Designing a minibinder for a Hymenobacter TonB C-terminal domain-containing protein

An exposed strand edge needs backbone hydrogen bonds, while the largely nonpolar patch beside it needs side chains that can cover it. A binder faces both demands at this site on a TonB C-terminal domain-containing protein from Hymenobacter. All structures and binding effects described here are computed predictions, and none has been measured.

Target sequence: MRLILLGLLLLSSVAGRAQTIGKHYTFEAIDRQIEGKVQVSYALDRQGRVIPDSTRVLQGLGYGLDARAVQVINDPATLVIPPTALALARRSEQPARFTAPVVFALKDLSPRDWSDYYVLKGDKALAEANPARALSYYDLALGRYKKNGQACAGMAKAFTSQGKPEEAAKYTELANKYSMAVR

Starting minibinder, 64 residues: MNEDEAKKFLEKKFGKVEILFEFLYDDPKTGKILRFVFFKANGSLYVFIVPQEDSSKWKIERLD

Backbone model:
Amino acid sequence: MRLILLGLLLLSSVAGRAQTIGKHYTFEAIDRQIEGKVQVSYALDRQGRVIPDSTRVLQGLGYGLDARAVQVINDPATLVIPPTALALARRSEQPARFTAPVVFALKDLSPRDWSDYYVLKGDKALAEANPARALSYYDLALGRYKKNGQACAGMAKAFTSQGKPEEAAKYTELANKYSMAVR
Amino acid sequence: MNEDEAKKFLEKKFGKVEILFEFLYDDPKTGKILRFVFFKANGSLYVFIVPQEDSSKWKIERLD
């Protein structure tokens, strides 16, 4: 049994989990409820770093997710390289090539990610001059994340559009409060 | 043998399995492509290594 395979399994962070990619989801993919795997090929140098410009999408999902999957692979802050892949990369003088899925699943969206999605829906409704529908979406956003300052700001804009300045002022105050608290 | 076929194969051998992660490795020295599937079964940890050119030459190693 190879030591590198044992080392991999002693680290819970590498135990077969797809990377959490909720912040890499696109608005269009969430709106259309797209889930699946983007199959990505990449090369590692002997230090286990992704080689610039080696990353290729072999099988995509569309809806902007393919470019986001490349960003995940190319960003060392978001990519977790399994110790087994690192050990394999070190066994060759030539760059080792790997293929792995980047998994997009709606269950991986946080309450805050969902809330931000609903803010964008509300913003679209405001752009269409429909403040009543915007209020409904901003309410859904606040239902997912109570302290969403952007949702509160959207509420204020929608109430202003309806000629309701007292309600707008209340939500302006909440937006300022939650902007200071979100740090 | 693809990812789904590998899971079914392991289920026949071990019953309930939990796939932890997998990847394809393209060995630059030999040109061989190997699938590595890390899985949990019956309280133990394993790796399933499958040559893509001939899946009959698979190996399973217990890791724990």
């Amino acid at each position: 049994m190879r030591l590198i395979l044992l080392g991999l399994l002693l680290l819970s962070s590498v135990a077969g989990r797809a990377q959490t990619i909720g912040k890499h989801y696109t608005f269009e993919a969430i709106d259309r409820q797209i889930e699946g795997k983007v199959q990505v090929s990449y090369a590692l140098d002997r230090q286990g770093r992704v080689i610039p410009d080696s990353t290729r999408v072999l099988q995509g999902l569309g809806y902007g997710l393919d470019a986001r999957a490349v960003q995940v692979i190319n960003d060392p802050a978001t990519l977790v390289i399994p110790p087994t892949a690192l050990a394999l990369a070190r066994r060759s003088e030539q760059p080792a090539r790997f293929t792995a899925p980047v998994v997009f699943a709606l269950k991986d969206l946080s309450p805050r990610d969902w809330s931000d999605y609903y803010v964008l829906k509300g913003d679209k409704a405001l752009a269409e001059a429909n403040p009543a529908r915007a209020l409904s979406y901003y309410d859904l956003a606040l239902g997912r994340y109570k302290k969403n300052g952007q949702a509160c700001a959207g509420m204020a804009k929608a109430f202003t559009s309806q000629g309701k300045p007292e309600e707008a002022a209340k939500y302006t105050e909440l937006a300022n409060k939650y902007s200071m608290a979100v740090r | 043998m693809n990812e789904d076929e590998a899971k079914k194969f392991l289920e026949k051998k071990f019953g309930k399995v939990e796939i932890l992660f997998e990847f394809l490795y393209d060995d630059p020295k030999t040109g061989k492509i190997l699938r590595f599937v890390f899985f949990k079964a019956n309280g133990s940890l394993y790796v399933f290594i499958v040559p893509q050119e001939d899946s009959s030459k698979w190996k399973i190693e217990r890791l724990d």

At the start, L24 and D26 in the binder's first strand form backbone hydrogen bonds with target T99 and R97. Binder F21, F23, Y25, F36 and F38 cover a patch that includes target P82, T84, A85, L88 and F98, and binder E3 forms a salt bridge with target K37. Every mutation is in the binder, and each design is built on and compared with the incumbent, the best design so far.

Q: Is predicted binding diminished in the design with E22→D, Y25→D, K29→R and L63→I?

A: Yes, diminished. In the incumbent, first-strand Y25 rests against target L88 and F98, and loop residue L63 against target L5. The new design cannot be placed reliably on the target. Trading a ring for a short, charged side chain beside nonpolar residues is a plausible cause, though no mutation is isolated.

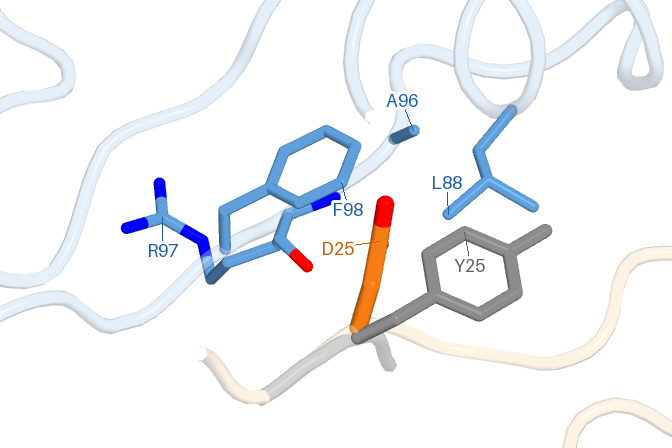
Y25→D overlaid on the earlier pose, with the old side chain gray, the new one orange and target L88, A96, R97 and F98 blue. Dashes in these pictures mark polar contacts in a single prediction; only those that persist from model to model count as bonds in the text.

Q: True or false: L20→E, F21→T, P28→Q and E61→V would boost the binder's predicted affinity.

A: False; predicted affinity goes down. Of these residues, only first-strand F21 makes substantial contact beforehand, with target V14 and P82. No dependable binding geometry emerges afterward. Threonine may be too small to replace the ring, but the other mutations could also contribute.

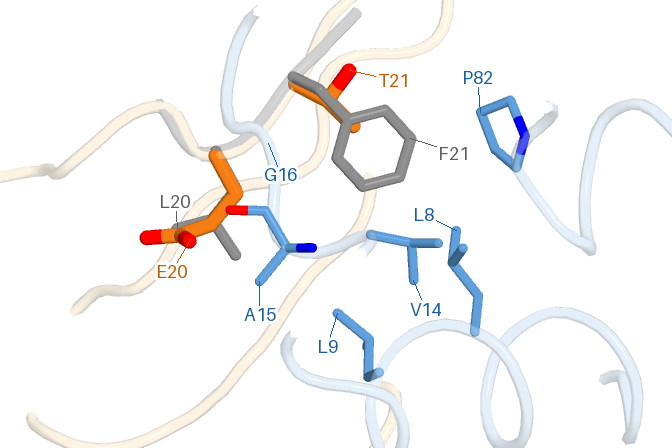
F21→T and L20→E overlaid on the earlier pose, near target L8, L9, V14 and P82.

Q: What is the expected binding outcome of E22→T?

A: Probably diminished binding. Binder E22, in the first strand, only grazes target P101, yet with threonine the binder's placement becomes uncertain. So faint a contact does not explain the loss.

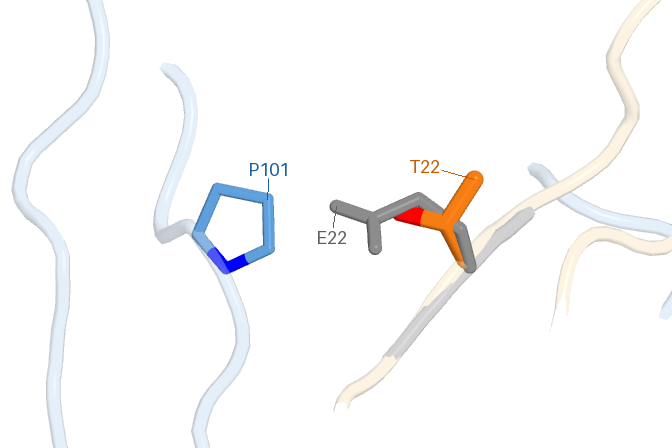
E22→T overlaid on the earlier pose, beside target P101.

Q: Is modelled binding diminished in the P28→Y design?

A: Yes, it is diminished. Binder P28 sits in a loop that brushes target S92 and Q94, and the tyrosine design finds no convincing fit. Proline restricts the backbone, so it may hold a loop shape that a bulky, more flexible residue does not.

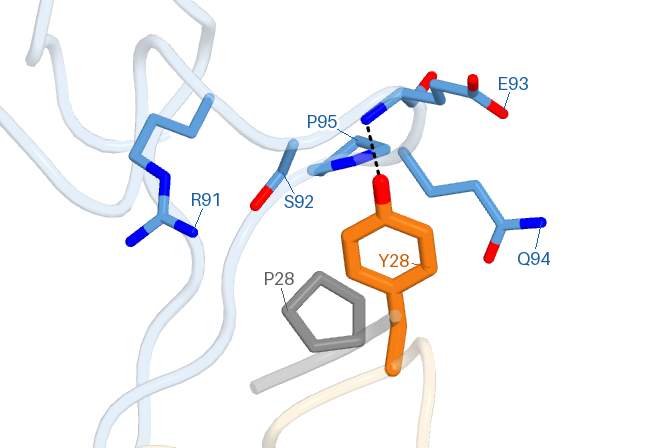
P28→Y beside the target stretch from R91 to P95.

Q: True or false: F21→Y would boost computed affinity for the target.

A: True, computed affinity goes up. The first-strand ring keeps its contacts with target V14 and P82 and adds target L10 and R17, while binder E22 settles against target P101. Tyrosine preserves the aromatic surface, and its hydroxyl may suit a partly exposed position. This design becomes the incumbent.

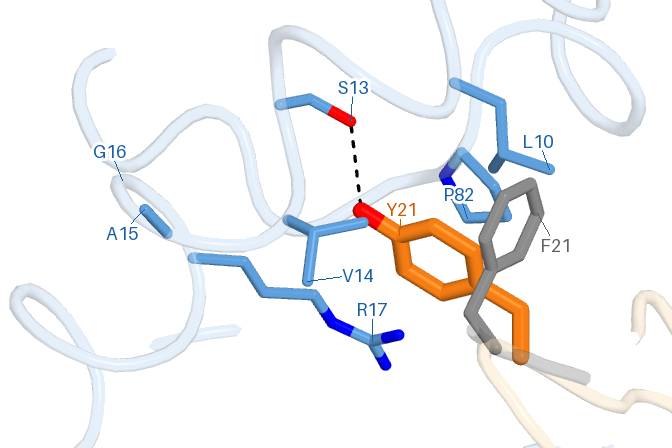
F21→Y among target L10, V14, R17 and P82.

Q: What is the expected binding outcome of Y25→F?

A: Probably weaker binding. With or without the hydroxyl, this first-strand ring lies against target L88 and F98. Elsewhere, binder L45 loses contact with target G7, but the contacts at the mutated position offer no clear explanation.

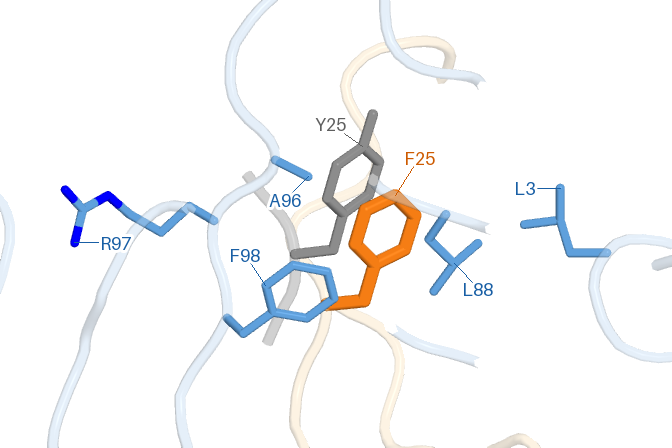
Y25→F with target L3, L88, A96, R97 and F98.

Q: Is predicted binding diminished with E3→Y, Y21→Q, K29→M and E61→A?

A: Yes, diminished. Tyrosine in the binder's helix cannot reproduce E3's salt bridge to target K37, and the incumbent's hydrogen bond to target Q39 also disappears. Binder Q21 keeps target P82 but loses target L10, V14 and R17. Either loss could matter, whereas binder positions 29 and 61 make little or no contact before or after.

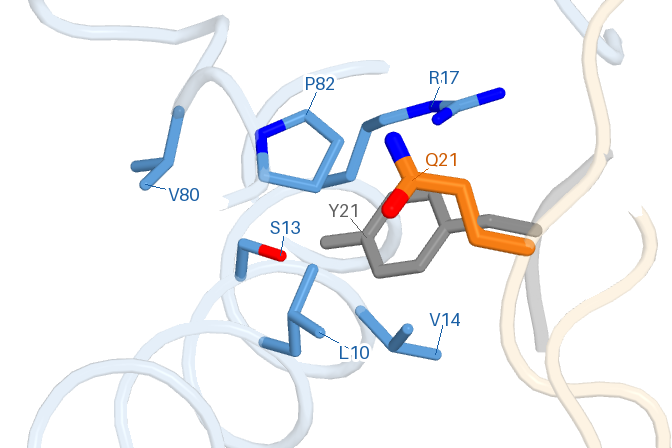
Y21→Q near target L10, V14, R17, V80 and P82.

Q: True or false: F38→D would boost the binder's modelled affinity.

A: True, modelled affinity rises. In the binder's second strand, F38 lies against target L10 and T84. Aspartate stays against that threonine and forms a hydrogen bond with it, which a phenyl ring cannot offer and which may explain the gain.

Binder V47 now also meets target T84, binder Y21 exchanges target L10 and V14 for target V80, and binder E3 loses its hydrogen bond to target Q39. The new incumbent carries F21→Y and F38→D.

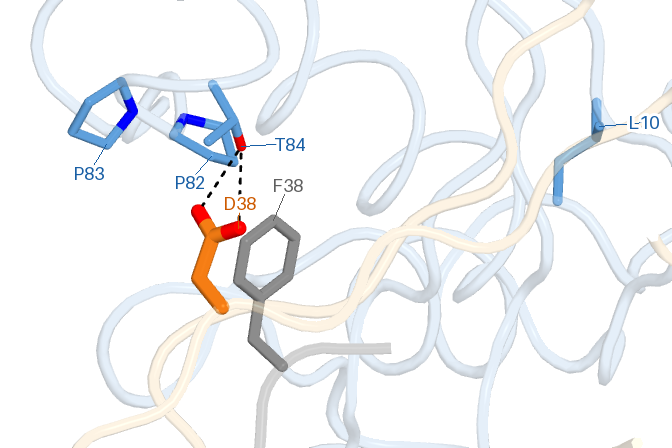
F38→D beside target L10, P82, P83 and T84.

Q: What is the expected binding outcome of Y21→W, Y25→W, P28→N and F36→T?

A: Probably greatly diminished binding. Both tryptophans keep the target partners of the tyrosines they replace, and binder N28 remains peripheral. In the second strand, F36's contact with target L88 gives way to a threonine that just skims target T84. Losing that nonpolar cover is a likely cause, although the larger rings may also fit poorly.

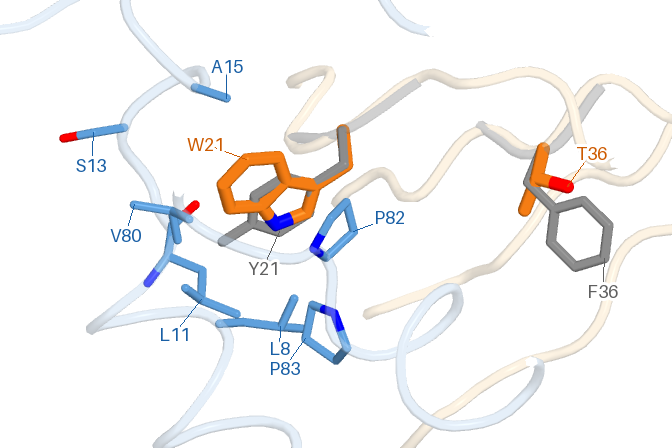
Y21→W and F36→T, with the old binder overlaid on the new pose, near target V80, P82 and P83.

Q: Is computed binding diminished in the Y21→I design?

A: Yes, it is weaker. Binder Y21 spans target V80, P82 and P83, whereas isoleucine reaches only target P82, and the binder shifts position. Flat aromatic rings stack well against prolines, which a branched aliphatic side chain probably cannot match here.

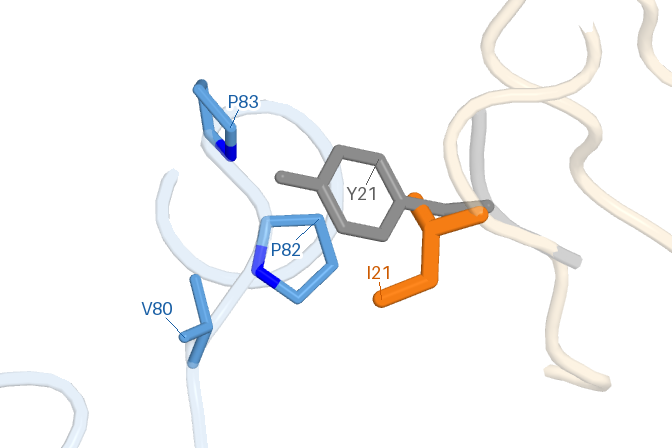
Y21→I with target V80, P82 and P83.

Q: True or false: F23→H would boost predicted affinity for the target.

A: False; predicted affinity falls sharply. From the binder's first strand, F23 reaches into the middle of the patch, touching target P82, T84, A85, L88 and F98. The histidine design has no trustworthy placement. Its smaller, polar ring is probably costly to bury among these mostly nonpolar neighbours.

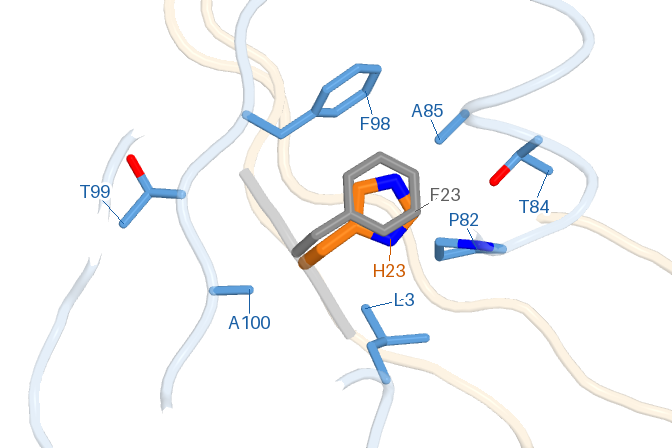
F23→H among target P82, T84, A85 and F98.

Q: What is the expected binding outcome of P51→N?

A: Probably unchanged binding. Neither proline nor asparagine at this third-strand position makes lasting contact with the target, which fits the neutral result. The incumbent stays.

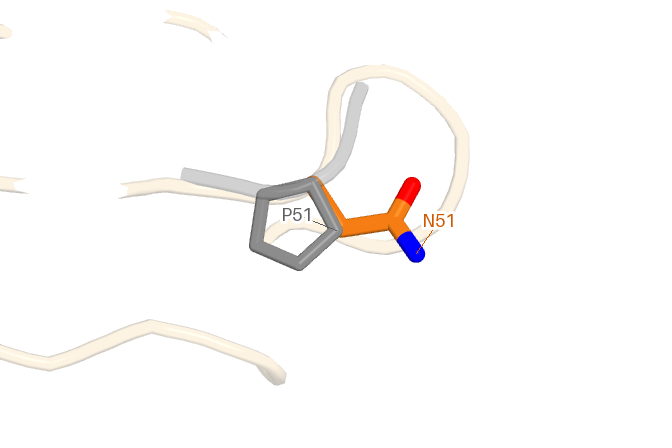
P51→N, with the old binder overlaid on the new pose and no target residue near enough to draw.

Q: Is modelled binding diminished in the F36→P design?

A: Yes, greatly diminished. The mutation removes the ring that covers target L88, and the binder can no longer be positioned with confidence. Proline also lacks the backbone NH used in strand pairing, so it may distort the binder's second strand and the sheet around it.

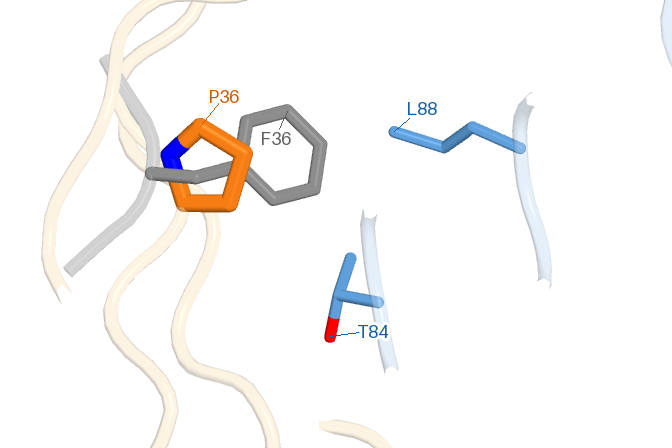
F36→P beside target T84 and L88.

Q: True or false: Y21→F, E22→T, R35→W and P51→A would boost computed affinity.

A: False; computed affinity stays about level, and the incumbent is kept. Binder F21 covers target V80, P82 and P83 just as tyrosine does, and binder T22, like the glutamate, only brushes target A100 and P101. Binder positions 35 and 51 stay out of contact. The hydroxyl at 21 and the glutamate at 22 seem less important than earlier, though the combined mutations could offset one another.

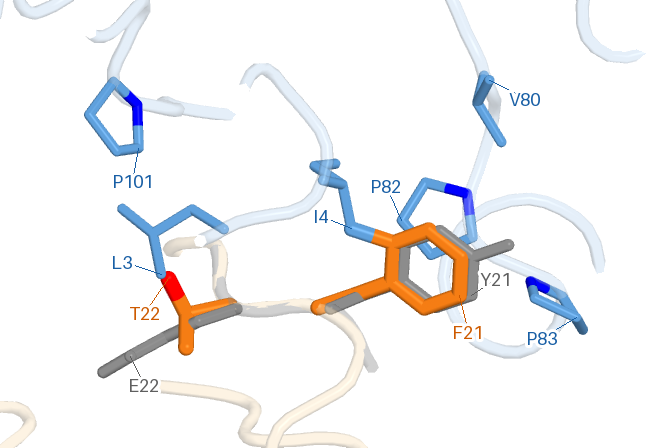
Y21→F and E22→T, with the old binder overlaid on the new pose, near target V80, P82, P83 and P101.

Q: What is the expected binding outcome of E22→D alone?

A: Probably little change in binding. Binder E22 lightly touches target A100 and P101, and the shorter aspartate keeps the charge and a glancing contact with the proline. Little is gained or lost, and the incumbent remains.

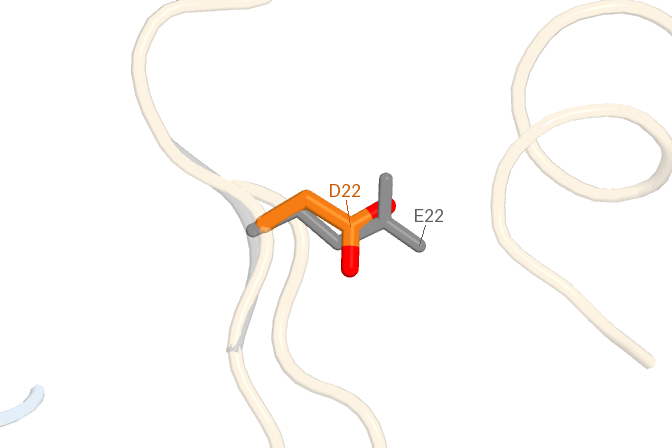
E22→D, with no target residue close enough to be shown.

Q: Is predicted binding diminished with E22→D, Y25→F, I33→T and R35→Y?

A: No; it is predicted to be enhanced. The binder shifts, and its F25 contacts target A96 as well as target L88 and F98, while binder D26 gives up its packing against target R97. Binder D22 stays peripheral, and second-strand positions 33 and 35 make no lasting contact before or after.

Y25→F alone is unfavourable in an earlier incumbent, and E22→D alone is neutral. The gain therefore seems to depend on context, perhaps on how the sheet sits, and no single mutation can be credited. All four pass into the new incumbent.

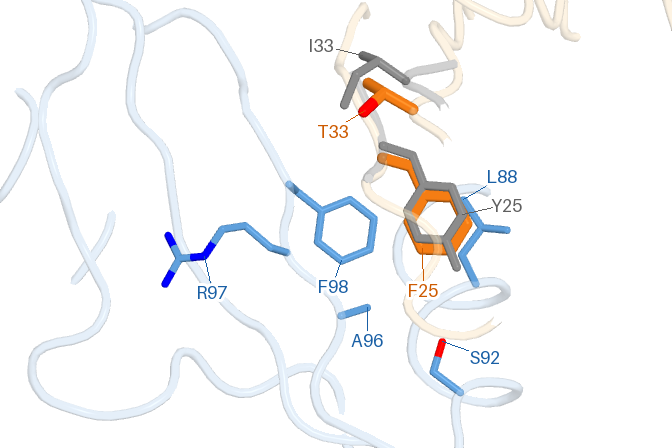
Y25→F and I33→T with target L88, S92, A96, R97 and F98.

Q: True or false: V47→T would boost the binder's expected affinity.

A: False; expected affinity stays about level. Third-strand V47 rests against target T84, while the similarly sized but more polar threonine only grazes it. Binder D26 regains its packing against target R97, so the small changes may cancel. The mutation is not kept.

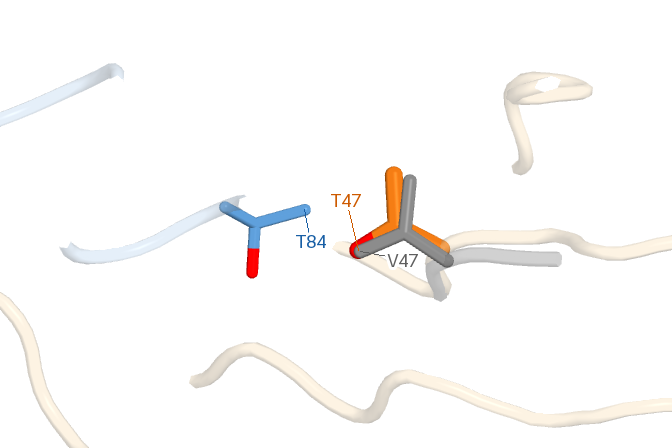
V47→T beside target T84.

The best design overall carries F21→Y, E22→D, Y25→F, I33→T, R35→Y and F38→D. It is predicted to bind far better than the starting design, and its interface is modelled with confidence.

Final sequence: MNEDEAKKFLEKKFGKVEILYDFLFDDPKTGKTLYFVDFKANGSLYVFIVPQEDSSKWKIERLD

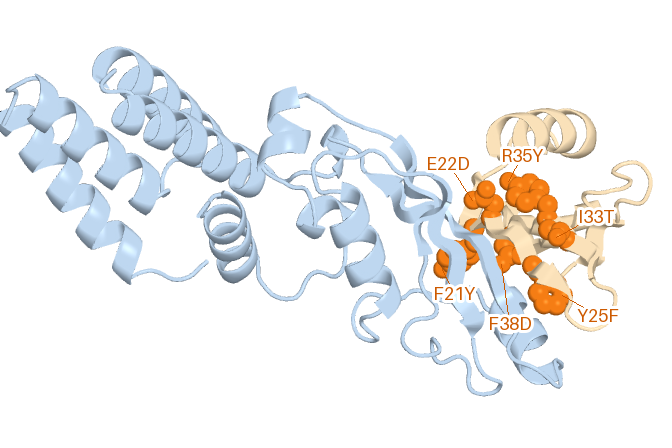
The whole final complex, with the target pale blue, the binder pale orange and the side chains that differ from the start as orange spheres.

The predictions favour a binder that pairs with the target's strand and lays aromatic rings over the neighbouring patch. Binder L24 and D26 supply the backbone hydrogen bonds to target T99 and R97, and binder E3 retains its salt bridge to target K37. Phenylalanine is favoured at binder position 23, in the centre of the patch, and at 36, against target L88. Position 21 suits tyrosine, or in some settings phenylalanine, over target V80 and P82. Position 25 suits tyrosine or phenylalanine against target L88 and F98, depending on the rest of the design. At binder position 38, an aspartate that hydrogen-bonds to target T84 is preferred to phenylalanine.

The predictions argue against histidine at binder position 23, proline at 36, isoleucine at 21 and tyrosine in place of the loop proline at 28. Nonaromatic polar residues at 21, 25 and 36 also look unfavourable, although that evidence comes only from combined mutations. There is more freedom at the binder's periphery, where aspartate at 22, threonine at 47 and asparagine at 51 each leave predicted binding about the same.